The surface that the nanobody covered on its target, the large ribosomal subunit protein bL21 from Bacteroidota, consisted mostly of β-strands with a few adjoining loop residues, and it mixed hydrophobic side chains with polar ones. Nothing was tested at the bench: the structures and all effects on binding were computed.

Target sequence: MFAIVDIAGQQFKVKQNDSLFVHRLQGNPGDSVQPKVLMTSNGGSLNMNGSVQAEIMEHLQGDKVITFHKKRRKGYTKKIGHREALTKIRITSLA

Starting nanobody: QVQLQESGGGLVQAGGSLRLSCAASGNTFSILLMGWYRQAPGKEREFVAGIVRTSTVYADSVKGRFTISRDNAKNTVYLQMNSLKPEDTAVYYCAAVLRYETGFYWGQGTQVTVSS

The two are predicted to dock like this:
Amino acid sequence: MFAIVDIAGQQFKVKQNDSLFVHRLQGNPGDSVQPKVLMTSNGGSLNMNGSVQAEIMEHLQGDKVITFHKKRRKGYTKKIGHREALTKIRITSLA
Amino acid sequence: QVQLQESGGGLVQAGGSLRLSCAASGNTFSILLMGWYRQAPGKEREFVAGIVRTSTVYADSVKGRFTISRDNAKNTVYLQMNSLKPEDTAVYYCAAVLRYETGFYWGQGTQVTVSS
């Protein structure tokens, strides 16, 4: 069984006990969140009714990332200053 | 990784029909789900239809008018759009989800314009 969820503007395919990194959410480690469910698949049967529960595990800042693809760079600032505010969550149930 | 190529968009009169195609290439054996999303000007991208094996699901706004189908031999998904309305005007995106990844793969989009 899996679900397609929308979390902070991004879509994800998730299963029970998956851990994933999403854009920073409000809340504290241990808090429950309910991502918006777009669809669920159970045994290959799709439906649009379902619920997903997740738990905030921790909040993180990503390390600076230097990319080898330069088409999005303008020199100094974007190469060095990008930090991603992230939240690690664990999928605790799908229904 | 997977690449998706949409085709079949265009201008059509209200009440008309179009058929969109989405050809997948690359690591196609890992594809779990394929589907269609659309984005009208000034709106967020919204779900239209999805398929896993032979199971299909549709947004309420397109049920009875749109049909998603799949040709596994060609790794191609189709969206048959009938009884088109001006509110169906949007860029239509093909999407794929792979079994071992959490993210989506997106095509470049194809414009569908329905004139009244």

Residues are numbered sequentially along each chain, without an antibody numbering scheme. Each mutant was built on the running best and compared with it. At the outset that was the starting nanobody, which could not be placed on the target with confidence.

The first mutant, R53G in CDR2, left predicted affinity about where it was. Glycine removed a long, positively charged side chain and allowed the backbone more freedom, but the binding mode was uncertain with either residue. The replacement was not kept.

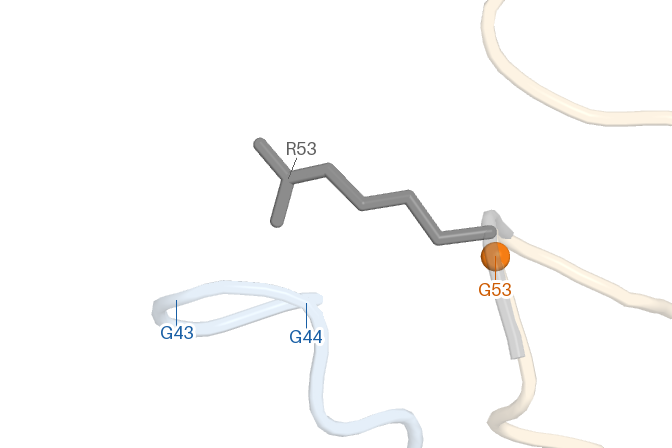
R53G near target G43 and G44, with the old side chain in gray, the new one in orange and the target's residues in blue. In every panel, a dashed line is a polar contact in that particular model; the discussion ignores those that don't recur across predictions.

With L32W in CDR1, I51M in CDR2 and F104D in CDR3 together, the modelled interface deteriorated. This mutant added a bulky ring to one loop and traded a ring for a charge in another. It had no trustworthy placement, so the loss could not be traced to a contact or to any one replacement, and all were dropped.

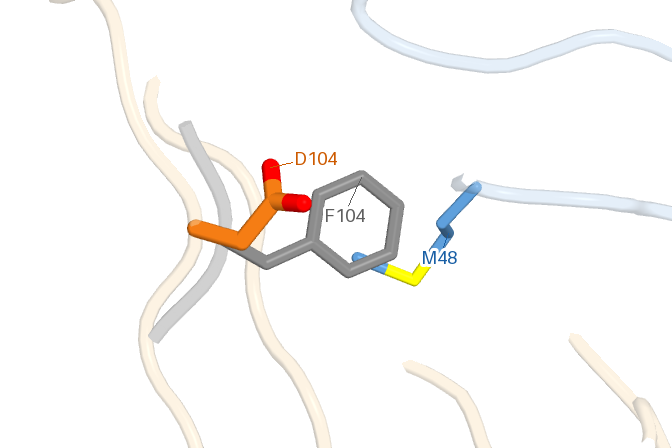
F104D near target M48, with the old binder laid onto the new pose.

S55T in CDR2 gave a lower predicted affinity. Threonine keeps the hydroxyl of serine and adds a methyl group close to the backbone. With the complex still ill defined, no contact explained why so small an addition mattered, and serine stayed.

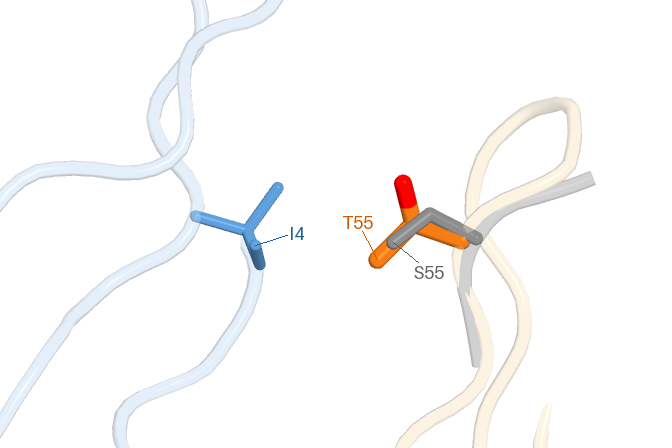
S55T near target I4, with the old binder superposed on the new pose.

Replacing R99 in CDR3 with tryptophan, R99W, made no appreciable difference to the modelled interface. A broad aromatic face in place of a flexible cation did not settle the nanobody on the target, and it was not carried forward.

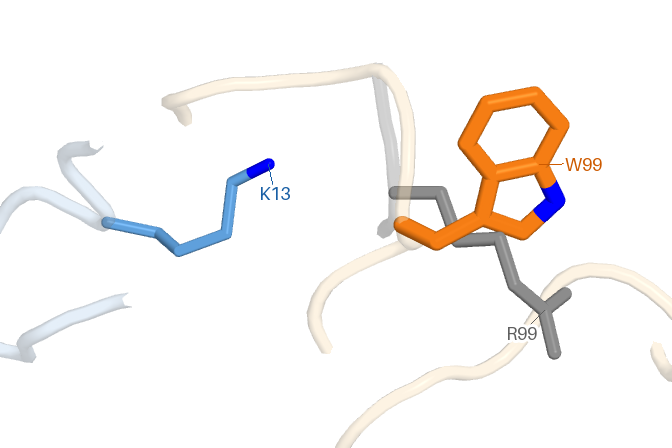
R99W shown with target K13.

For V97Y, also in CDR3, predicted affinity was lower. Tyrosine needs much more room than valine, but the position of the nanobody was too uncertain to say whether crowding was the cause. Valine was retained.

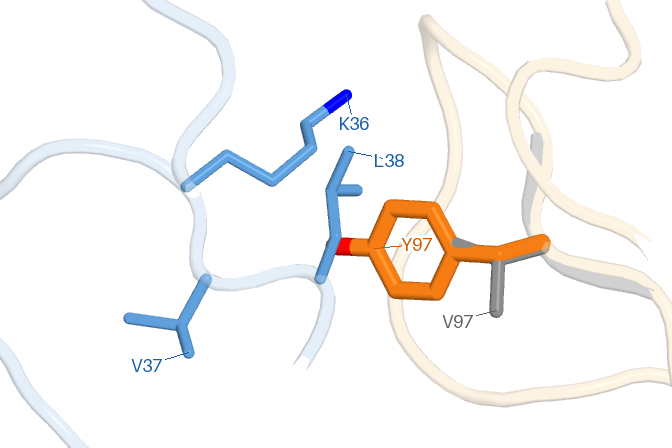
V97Y near target K36, V37 and L38, with the old binder laid onto the new pose.

At the neighbouring position, L98Y left the modelled interface essentially unchanged. Neither the aliphatic nor the aromatic side chain yielded a reliable binding mode, and leucine remained.

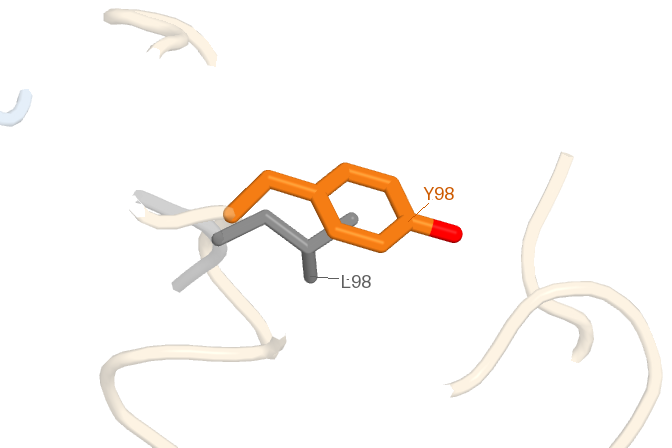
L98Y, with no target residue close enough to be drawn.

The mutant combining R53G, R99P and F104L had about the same predicted affinity as the running best. It removed both arginines, constrained the CDR3 backbone and shrank a hydrophobic side chain, yet its placement remained doubtful. The starting nanobody was still the running best.

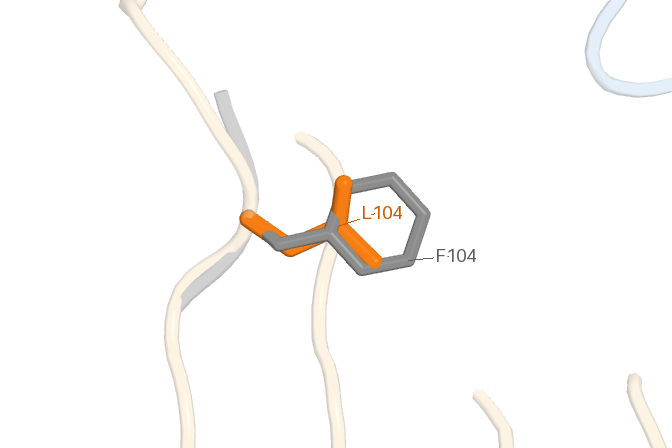
F104L with the old binder superposed on the new pose and no target residue near enough to be drawn.

L32I in CDR1 improved the modelled interface. The nanobody now took up a defined position, with I32 resting against the ring of target F2. Isoleucine is as large and as hydrophobic as leucine but branches nearer the backbone, so the gain presumably came from shape, either against that ring or within the loop. This mutant became the running best.

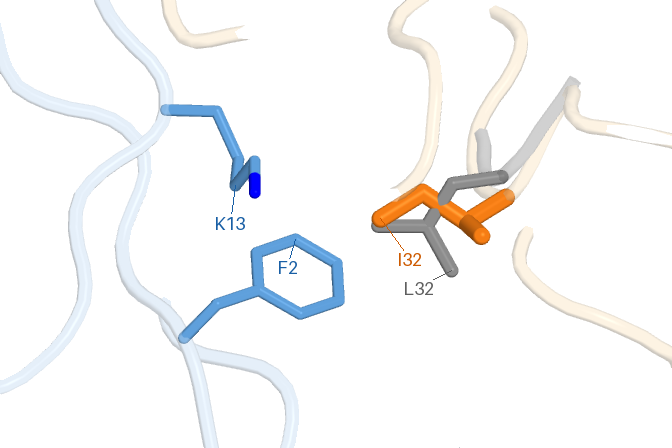
L32I shown with target F2 and K13.

With V52E in CDR2, predicted affinity was much higher. Valine had lain against target G44 and L46. Glutamate kept those contacts, reached target F2 and formed a hydrogen bond to target S41. Elsewhere, binder L33 gained contact with target M39 and L46, and binder V57 with target N47. The likely explanation was that the methylenes of glutamate preserved the packing while its carboxylate found a hydroxyl partner, helping the surrounding residues to seat. E52 was carried forward.

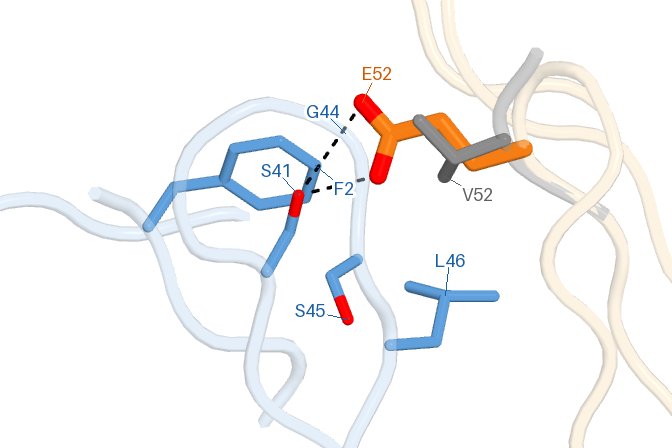
V52E among target F2, S41, G44, S45 and L46.

When L33I in CDR1, Y58H in CDR2 and F104Y in CDR3 were introduced together, the modelled interface deteriorated sharply. L33 had nestled among target F2, I4, M39 and L46, and isoleucine no longer reached L46. F104 had lain against target I4, Q11 and F12, and tyrosine lost F12. Position 58 only grazed target M48 with either side chain. Binder E52 also came away from target F2, and binder S55 from target L46. Thinner hydrophobic packing was a plausible cause, although no single replacement could be blamed, and none was kept.

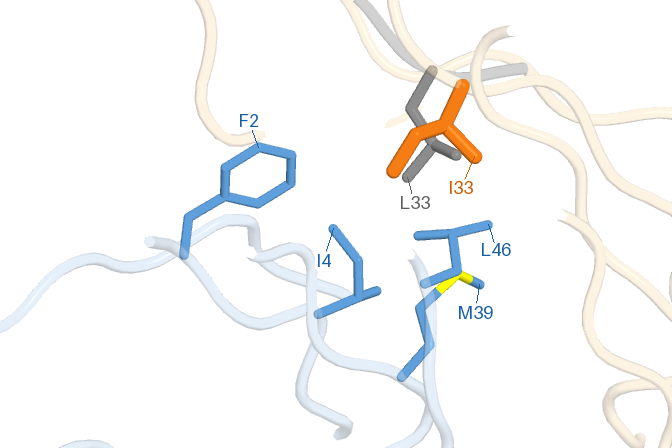
L33I among target F2, I4, M39 and L46.

R99P, Y100H and F104L, all in CDR3, together gave a higher predicted affinity. Position 99 hydrogen-bonded to target K13 through its backbone both before and after, and position 100 only brushed that lysine in either form. L104 stayed against target Q11 and F12 but gave up I4. Binder L33 also lost I4, and binder E101 lost a backbone hydrogen bond to K13, so the contacts did not account for the gain. Proline may have steadied the loop, but that was not tested alone. The mutant became the running best, carrying R99P and F104L, which had shown no benefit alongside R53G in the poorly placed starting nanobody.

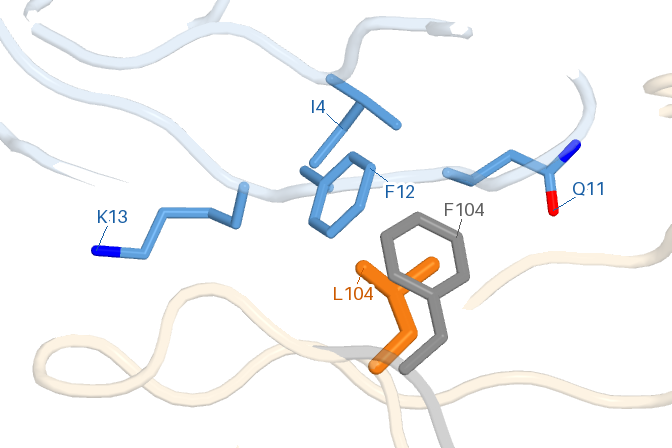
F104L shown with target I4, Q11, F12 and K13.

E52D left predicted affinity much lower. Aspartate carries the same charge on a side chain one methylene shorter, and although it still touched target G44 and L46, the hydrogen bond to target S41 was gone. Binder T54 and S55 gained hydrogen bonds to the backbone of target G44, but S55 lost its packing against target S45 and L46, and E44 of the binder framework came close to the like charge of target D6. Since both valine and aspartate fared far worse than glutamate, position 52 appeared to need a hydrogen-bonding group with enough reach for S41. E52 stayed.

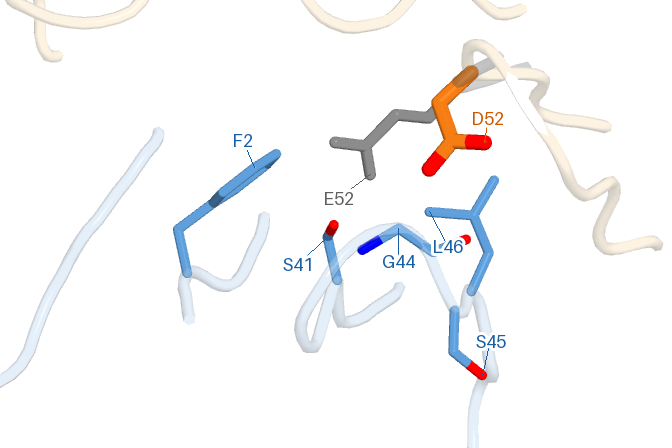
E52D among target F2, S41, G44, S45 and L46.

The reversion H100Y had no real effect on the modelled interface. Either ring made only glancing contact with target K13. This suggested that the earlier CDR3 gain owed little to histidine and more to P99, L104 or both. The running best kept H100.

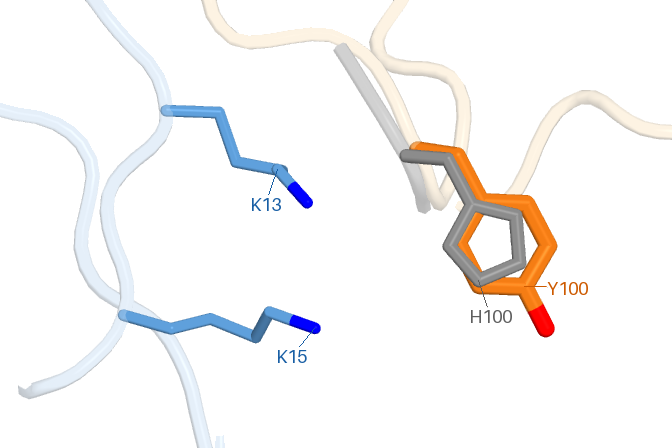
H100Y near target K13 and K15.

Predicted affinity was lower with S55D. Serine had fitted against target S45 and L46 and hydrogen-bonded to the L46 backbone. Aspartate retained the bond and the L46 contact but lost S45, and binder E44 again approached target D6. Taken with the threonine result, this hinted that the position suited a small side chain, though threonine had been tried before there was a reliable binding mode. Serine was retained.

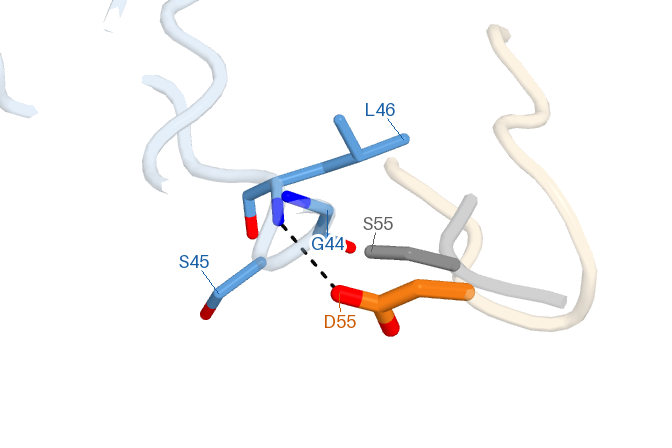
S55D beside target G44, S45 and L46.

G50W, in CDR2, caused a severe deterioration of the modelled interface. Glycine had made only the lightest contact with target L46, and with tryptophan the nanobody could no longer be placed reliably. The absence of a side chain probably left room for the target to approach, room that an indole would have filled. The replacement was discarded.

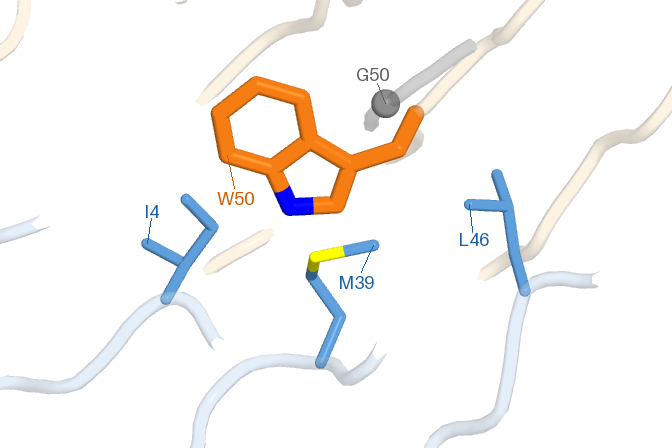
G50W shown with target I4, M39 and L46.

For I51V in CDR2 combined with P99D and T102W in CDR3, predicted affinity was far lower. Position 51 still just skimmed target L46, positions 99 and 102 kept their backbone hydrogen bonds to target K13, and W102 even added contact with target L20. The contacts therefore did not explain the loss. Giving up the rigidity of proline or accommodating a large ring may have been costly, but the effects could not be separated, and the running best stood.

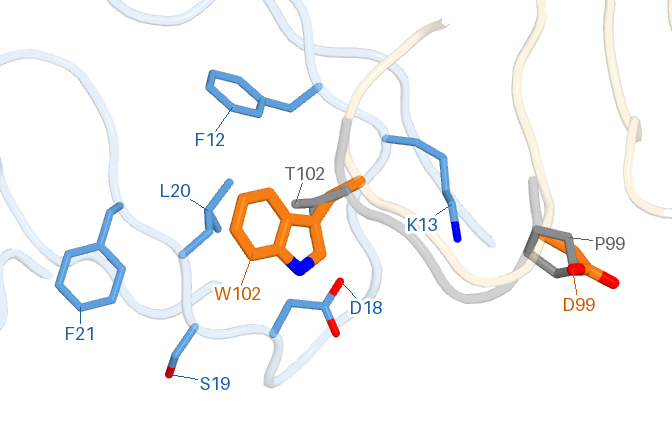
T102W and P99D shown with target F12, K13, D18, S19, L20 and F21.

The modelled interface deteriorated markedly with T28I in CDR1, S55E in CDR2 and P99E in CDR3. Position 28 had no persistent target contact in either form. E55 lay against target G44 and L46, but lacked the S45 contact and the hydrogen bond to the L46 backbone that serine had made. Binder E52 lost target G44, and binder E44 drew near target D6. E99 kept the backbone bond to target K13, and binder L98 and E101 gained such bonds, without rescuing the mutant. Disturbance of CDR2 would fit the other results at position 55, but the loss of proline could also have contributed. These replacements were dropped.

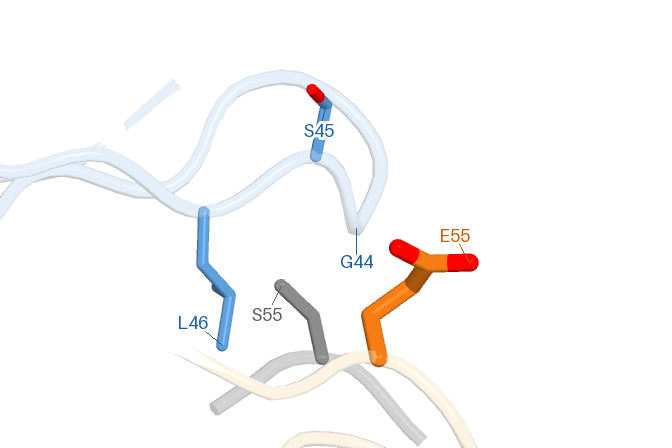
S55E beside target G44, S45 and L46.

The best design overall carried L32I, V52E, R99P, Y100H and F104L. Its predicted affinity was much higher than that of the starting nanobody, and its interface was modelled with confidence.

Final nanobody: QVQLQESGGGLVQAGGSLRLSCAASGNTFSIILMGWYRQAPGKEREFVAGIERTSTVYADSVKGRFTISRDNAKNTVYLQMNSLKPEDTAVYYCAAVLPHETGLYWGQGTQVTVSS

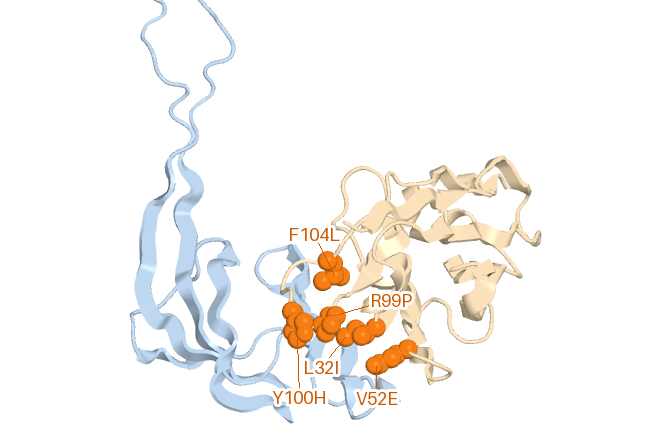
The whole final complex, with the target in pale blue, the binder in pale orange and the side chains that differ from the start as orange spheres.

On this target, the predictions favored close hydrophobic cover of the strands, with a few well-placed hydrogen bonds. Binder I32 and L33 covered target F2, L33 and V57 met target M39 and L46, and framework F47 lay against target L38, M39 and M48. In CDR2, the predictions favored glutamate at 52, long enough to reach target S41, a small serine at 55 bonding to the backbone of target L46, and glycine at 50. CDR3 held target K13 through the backbones of P99 and T102, while V97 met target I4 and K13, L104 met target Q11 and F12, and framework W106 met target Q11. Proline at 99 and leucine at 104 were favored as a pair, and position 100 accepted either histidine or tyrosine.

The predictions argued against a shorter side chain at 52, bulk at 50 or 97, and a larger or acidic residue at 55. Acidic residues at 99 were suspect too, though they were seen only in combination with other replacements. Extra contacts were no guarantee of higher predicted affinity: the clearest single gain came from a side chain that kept its packing and reached a specific polar partner.